Designing a nanobody against a bacterial DUF2249 protein

The target is a bacterial DUF2249 domain-containing protein: MTLAEIVVDGRGLEHPEPLERVLAALDELQPGQQLRFLIHRQPYPLYDILHRHHYRYKVTEVTDGNFEILISPP

The starting nanobody binder, numbered sequentially along its chain: EVQLVESGGGLVQPGRSLTLSCAASGSVSSINAMGWYRQAPGKQRELVAAIQRFRYAIADSVKGRFTISRDNAKNSIYLQMNSLRPEDTALYYCARLSPSFSSADYWGQGTQVTVSS

The two are predicted to dock like this:
Amino acid sequence: MTLAEIVVDGRGLEHPEPLERVLAALDELQPGQQLRFLIHRQPYPLYDILHRHHYRYKVTEVTDGNFEILISPP
Amino acid sequence: EVQLVESGGGLVQPGRSLTLSCAASGSVSSINAMGWYRQAPGKQRELVAAIQRFRYAIADSVKGRFTISRDNAKNSIYLQMNSLRPEDTALYYCARLSPSFSSADYWGQGTQVTVSS
């Protein structure tokens, strides 16, 4: 019995705190889980890291300029 | 050793809200994963919500209605339960979890939540 989606809320935080939090959570992400990252702007540095480490991700822009990045382990 | 004490359960009408509290003591700190399980009569215990540091998870069956939070100063976690339904009736347990949120090694005694007219 496991929960499939882990959430990290980085909204309202100053750089570099949101990036540090999501990266720490990715280190704990297990096969079969996804991580949903909530952020108030495009986290371009994160995308480079996700690509380099072969994570799959989907970006959704929500109303008011917030983004949700759904990240799956390689 | 770990002691987990739940409180806040009760009898409420459908559509109302409750907040459950779990006070932790012993070998539990802010870096440990903690969560809420529930067990309805005749059903298996299920994980409802879990939290560790800046990450959390909520079961699909209660997403949008339940929220988990943590107060590190009080060494406590909370489950805010909104828009309660009869199917939420269960004994709710606080637990310490593995970092993957996949297993628990310590349990509280539980607090009963009953949702009925």
């Amino acid at each position: 019995m496991t929960l499939a989606e882990i959430v990290v809320d980085g909204r309202g935080l100053e750089h570099p705190e949101p990036l540090e939090r999501v990266l720490a959570a990715l280190d704990e992400l297990q096969p079969g889980q996804q991580l949903r990252f909530l952020i108030h702007r495009q986290p371009y540095p994160l995308y480079d890291i996700l690509h380099r480490h072969h994570y799959r991700y989907k970006v959704t822009e929500v109303t008011d300029g917030n983004f949700e990045i759904l990240i799956s382990p390689p | 050793e770990v002691q987990l004490v739940e409180s806040g359960g009760g009898l409420v009408q459908p559509g109302r809200s409750l907040t459950l509290s779990c006070a932790a003591s012993g070998s539990v700190s802010s870096i440990n994963a903690m969560g809420w399980y529930r067990q309805a009569p005749g059903k298996q215990r299920e994980l409802v919500a879990a939290i560790q540091r800046f990450r959390y998870a909520i079961a699909d069956s209660v997403k949008g209605r339940f929220t988990i939070s943590r107060d590190n100063a009080k060494n406590s976690i909370y489950l805010q339960m909104n828009s309660l339904r009869p199917e939420d009736t269960a004994l709710y347990y606080c637990a310490r979890l593995s970092p993957s949120f996949s297993s628990a090694d310590y349990w509280g005694q539980g607090t009963q939540v009953t949702v009925s007219s």

Everything said here about structure and binding comes from computed predictions, not from measurements.

1. Does the binder attach better after R55G in CDR2? Yes, it is predicted to attach better. Arginine rests against target I6 and A25, whereas glycine only grazes I6, V7 and V8. Binder F54 now reaches target A24, and binder P99 meets target E28. Removing a long, charged side chain from a largely nonpolar patch may let the surrounding loops settle. This variant becomes the current lead.

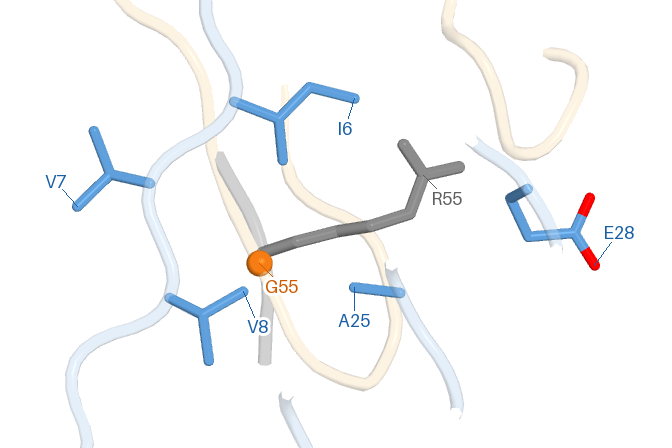
R55G near target I6, V7, V8, A25 and E28, with the old side chain gray, the new one orange and target residues blue. Each close-up shows one of several predicted models, with close polar atoms joined by dashes; a bond that most other predictions lack is treated as absent in the text.

2. What effect does S102H in CDR3 have on affinity? The predictions show no discernible effect. Serine just brushes target T2, while histidine lies against T2, Q30 and Q33. The added contact with these polar loop residues may only repay the cost of displacing water. The current lead stays.

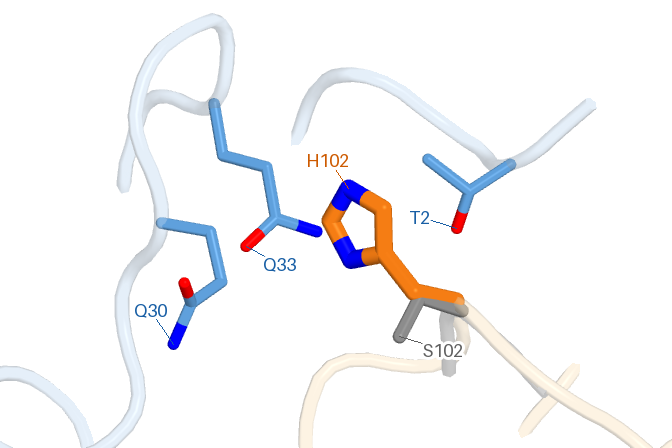
S102H beside target T2, Q30 and Q33.

3. Does the variant with F54I in CDR2 and S100L in CDR3 lose affinity? Yes, much predicted affinity is lost. In the current lead, F54 covers target R21 and A24, while S100 touches target Q30 and makes backbone hydrogen bonds to T2 and Q33. The variant cannot be placed reliably on the target. Either the lost ring or the larger residue at 100 could be responsible, and both changes are dropped.

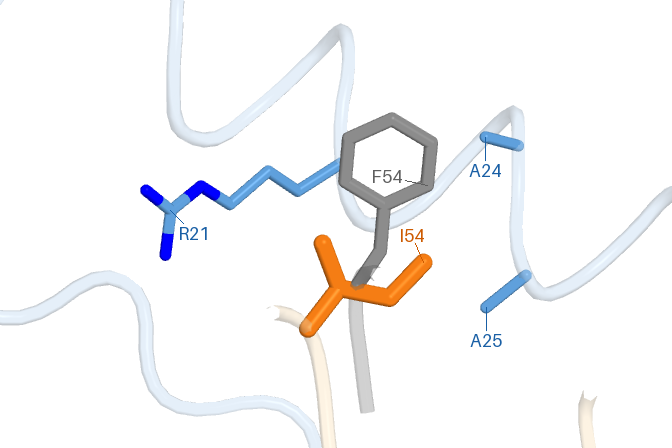
F54I beside target R21, A24 and A25.

4. Can you say whether G55K in CDR2 with F101E in CDR3 makes the binder attach better? No, it is predicted to attach far less well. G55 sits lightly against target I6, V7 and V8, and binder F101 leans on target I6 with a backbone hydrogen bond to T2. The variant has no dependable binding arrangement. Charges may be costly beside this nonpolar strand, though the step cannot separate the two changes. Neither is kept.

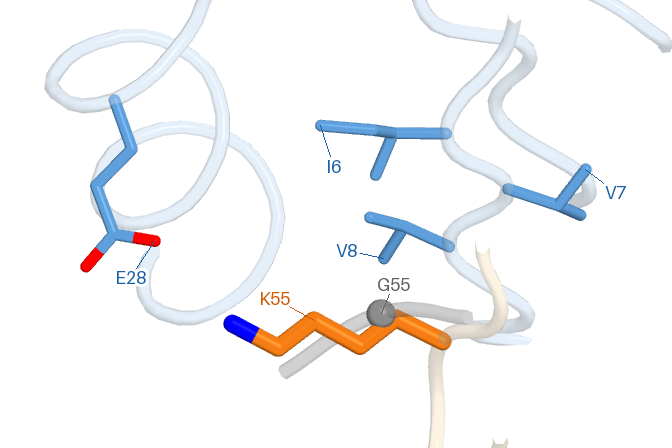
G55K beside target I6, V7, V8 and E28.

5. How does G55I affect the binder's affinity? Predicted affinity decreases sharply. Glycine's faint contact with target I6, V7 and V8 gives way to an uncertain complex, so a hydrophobic side chain is not sufficient here. Isoleucine branches right next to the backbone and may crowd the target strand. Glycine stays.

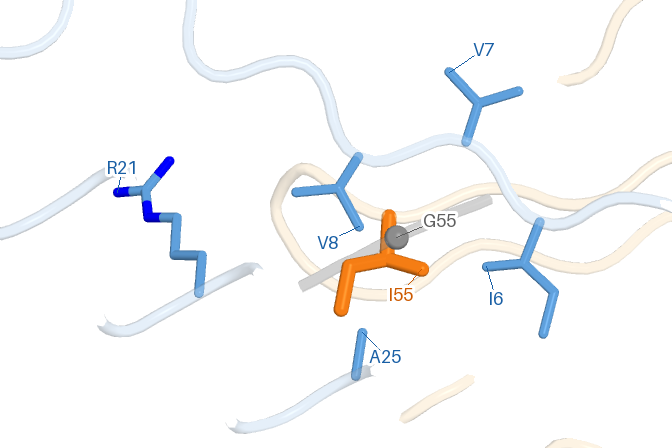
G55I beside target I6, V7, V8, R21 and A25.

6. Does F101L in CDR3 cost the binder affinity? No, it gains predicted affinity. Phenylalanine presses on target I6 and makes a backbone hydrogen bond to T2, while leucine only skims T2, L3, I6 and Q33. Binder P99 also loses contact with target E28. The contacts do not explain the gain, although a smaller nonpolar side chain may be easier to accommodate. F101L joins R55G in the current lead.

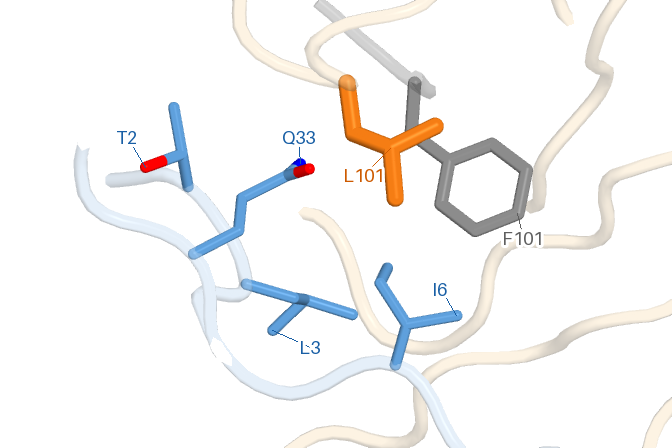
F101L beside target T2, L3, I6 and Q33.

7. After G55F, does the binder attach better than before? No, its modelled attachment is about as before. Where glycine makes little contact, phenylalanine spreads over target I6, V8, A25 and E28. Binder A57 gains contact with target I6, but binder S100 loses its backbone hydrogen bond to target Q33. A large side chain can therefore fit, with gains and losses perhaps cancelling. The current lead keeps glycine.

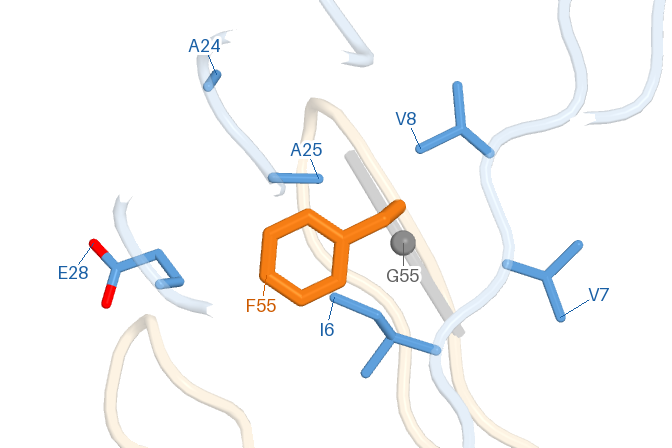
G55F beside target I6, V7, V8, A24, A25 and E28.

8. What does Y56R in CDR2 do to affinity? Computed affinity decreases greatly. Y56 lies against target V7, and their backbones share a hydrogen bond, as paired strands do. With arginine, no trustworthy complex emerges. Arginine has the same backbone groups, so the aromatic ring probably helps hold this pairing in place. The change is discarded.

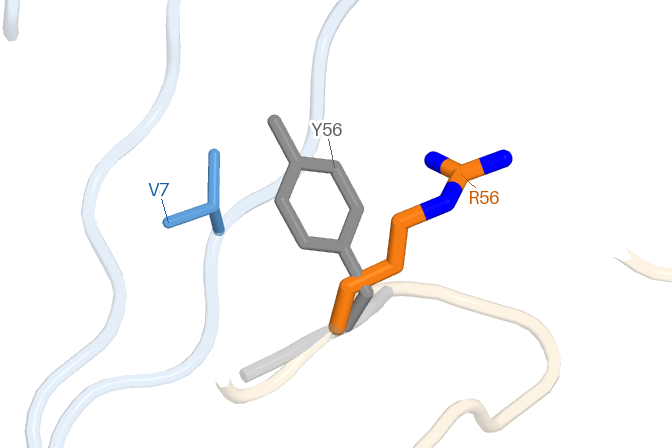
Y56R near target V7, with the variant laid onto the earlier design's pose.

9. Does the variant with Y56F in CDR2 and S100H in CDR3 lose affinity? Yes, predicted affinity is lost. F56 preserves both the packing and the backbone bond with target V7. H100 gives up serine's backbone bond to target Q33, but rests on E28 and Q30 and hydrogen bonds to Q30 and the backbone of E28. The contacts shift at position 100, yet this step alone cannot assign the loss. Neither change is carried forward.

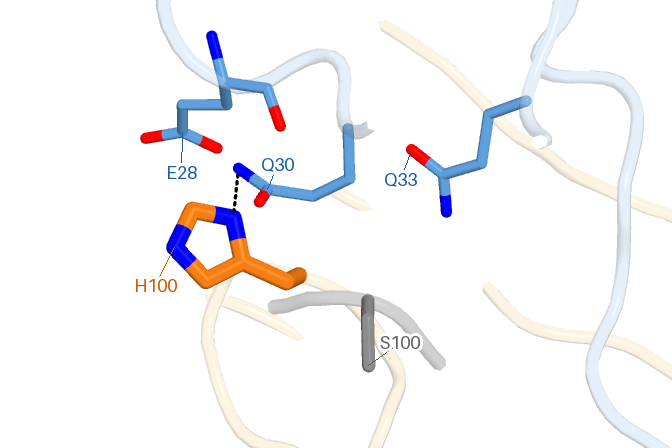
S100H beside target E28, Q30 and Q33.

10. Could you say whether the binder attaches better after G55R? No, it is expected to attach far less well. The restored arginine replaces glycine's light touch with packing against target I6 and a salt bridge to E28. That ion pair may not repay the cost of confining a flexible, charged side chain beside the nonpolar strand. The result agrees with step 1, and glycine remains.

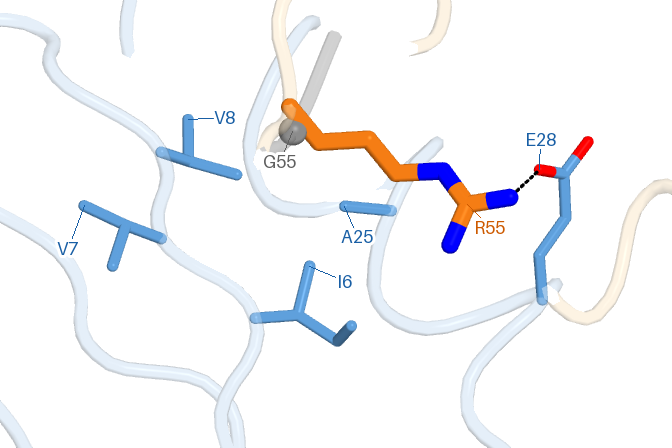
G55R beside target I6, V7, V8, A25 and E28.

11. How does S100H on its own affect affinity? Predicted affinity decreases. Histidine keeps serine's contact with target Q30 and the backbone bond to Q33, adding packing on E28 and hydrogen bonds to Q30 and the E28 backbone. These richer contacts do not account for the decline, which may reflect loop strain or displaced water. S100H could thus be enough to explain step 9. Serine stays.

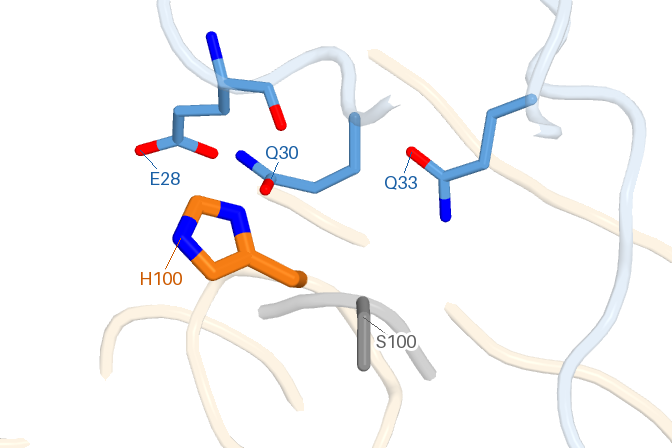
S100H with target E28, Q30 and Q33.

12. Does pairing F54Y with A57L in CDR2 cost affinity? Yes, the predicted loss is large. Y54 covers target R21 and A24 as phenylalanine does. Position 57, however, moves from target L3 to A4, E5 and I6. Binder framework residue L47 also loses target L3, while binder P99 gains target E28. Leucine may be pushing L3 out of place, but a penalty from the tyrosine hydroxyl cannot be excluded. The current lead stands.

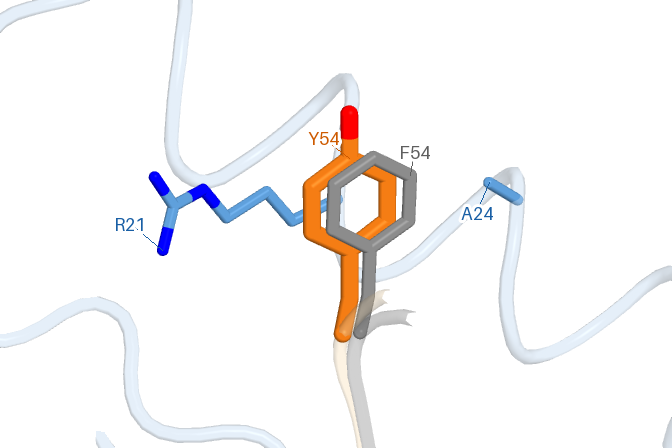
F54Y beside target R21 and A24.

13. Does the binder attach better with A50D in CDR2? No, predicted attachment is far weaker. Alanine lightly touches target L3, and the aspartate variant finds no convincing position on the target. A carboxylate is probably hard to bury next to that leucine. Alanine is retained.

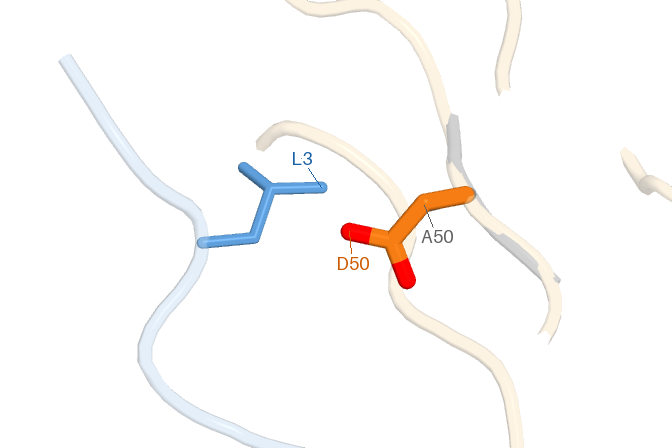
A50D near target L3, with the variant laid onto the earlier design's pose.

14. What is the effect of A57R with A59I, both in CDR2? Modelled affinity falls steeply. Both alanines touch target L3, A59 only faintly. R57 merely grazes target A4, E5 and I6, and I59 makes no lasting contact. Binder L47 loses target L3, although binder P99 picks up target Q30. Larger residues seem to disrupt the seat for L3, but their separate effects are unknown. Both changes are dropped.

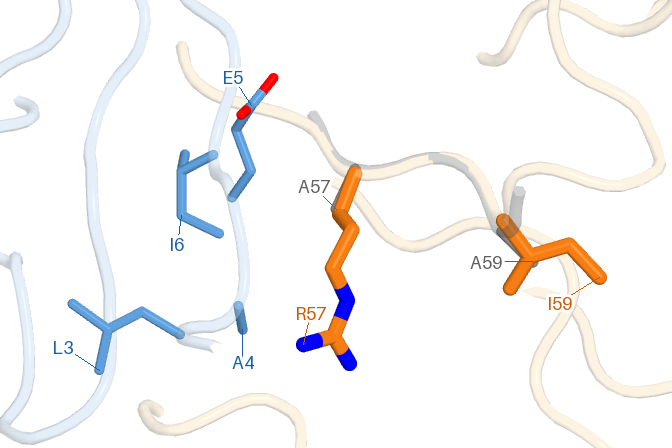
A57R and A59I beside target L3, A4, E5 and I6.

15. Does the F54D variant lose affinity? Yes, it loses a great deal of predicted affinity. Aspartate still touches target R21 but forms no salt bridge, and the ring's contact with A24 disappears. Binder P99 gains target E28. This part of the target helix appears to prefer a broad nonpolar surface to a charge opposite to that of R21. F54 stays.

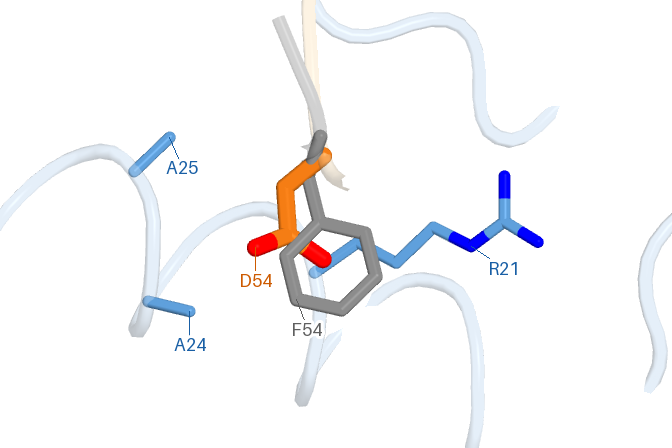
F54D beside target R21, A24 and A25.

16. Would you expect better attachment after Q52F in CDR2? No, the binder is predicted to attach much less well. Glutamine skims target I6 and E28. Phenylalanine sits more firmly on I6, but binder S100 loses its backbone bond to target Q33. The rigid ring may disturb the fit of CDR3. The current lead keeps glutamine.

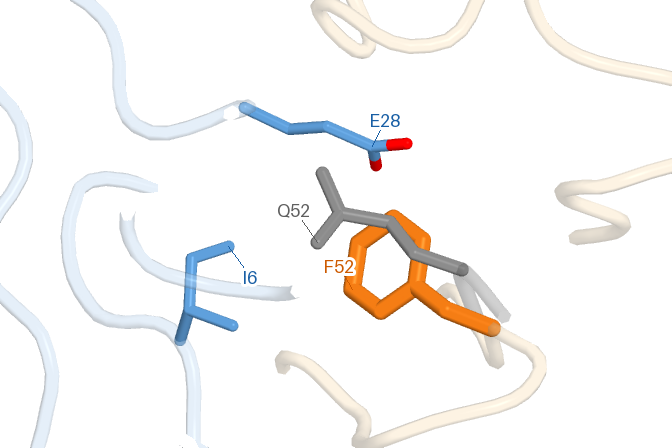
Q52F beside target I6 and E28.

17. How does affinity respond to A57M? Computed affinity decreases sharply. Methionine contacts target A4 in place of L3, and binder L47 again loses target L3. This single change reproduces the pattern of steps 12 and 14, supporting the inference that position 57 must be small for L3 to nestle against the binder. Alanine remains.

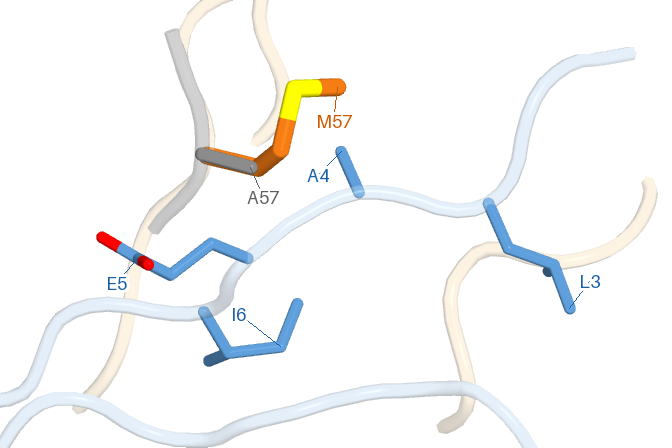
A57M beside target L3, A4, E5 and I6.

18. Does the variant with I58L in CDR2 and S102Q in CDR3 lose affinity? No, it is predicted to gain affinity. Position 58 only brushes target L3 before and after. Q102 lies against target T2 and Q30, where serine scarcely reaches T2. Binder A57 and L101 now press on target I6, and binder P99 on target E28. Flexible, polar glutamine may suit these target loops, but histidine makes similar contacts without benefit in step 2, and neither change is tested alone. Both enter the current lead.

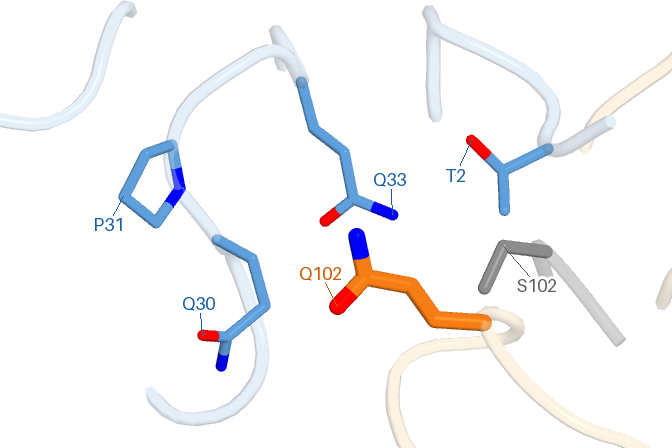
S102Q beside target T2, Q30, P31 and Q33.

19. Does the binder attach better after G55V? No, its predicted attachment is far poorer. Glycine fits beside target I6, V7 and V8, while valine yields no reliable complex. Valine shares isoleucine's branching next to the backbone, and phenylalanine is tolerated, so shape probably matters more here than size. The change is not kept.

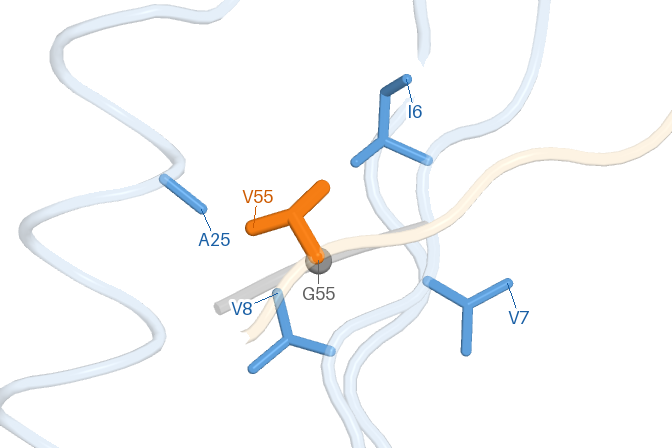
G55V beside target I6, V7, V8 and A25.

The best design carries R55G, I58L, F101L and S102Q. Its interface is modelled with confidence, and it is predicted to bind far better than the starting nanobody.

Its sequence is: EVQLVESGGGLVQPGRSLTLSCAASGSVSSINAMGWYRQAPGKQRELVAAIQRFGYALADSVKGRFTISRDNAKNSIYLQMNSLRPEDTALYYCARLSPSLQSADYWGQGTQVTVSS

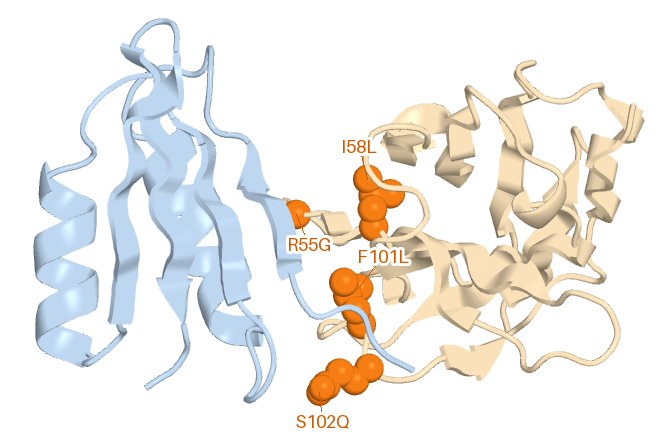
The final complex, with the target pale blue, the binder pale orange and side chains that differ from the start as orange spheres.

The predictions favor a binder whose CDR2 runs along the target strand from E5 to V8. Binder Y56 pairs with target V7, binder F54 covers target R21 and A24, and framework K63 forms a salt bridge with target E5, though K63 is never varied. Aromatic rings suit binder positions 54 and 56. Glycine suits 55, with phenylalanine about equal. Alanines at 50 and 57 appear to leave room for target L3 to rest against binder L47. In CDR3, the predictions favor serine at 100 beside target Q30 and Q33, leucine at 101 on target I6, and glutamine at 102 on target T2 and Q30 when paired with L58 in CDR2. Binder P99 adds contact with target E28.

The same predictions argue against aspartate at binder positions 50 and 54, arginine at 55 and 56, valine or isoleucine at 55, phenylalanine at 52, long side chains at 57 and histidine at 100. They favor an uncrowded, largely nonpolar fit around target L3, I6 and V7 over simply adding hydrogen bonds or salt bridges.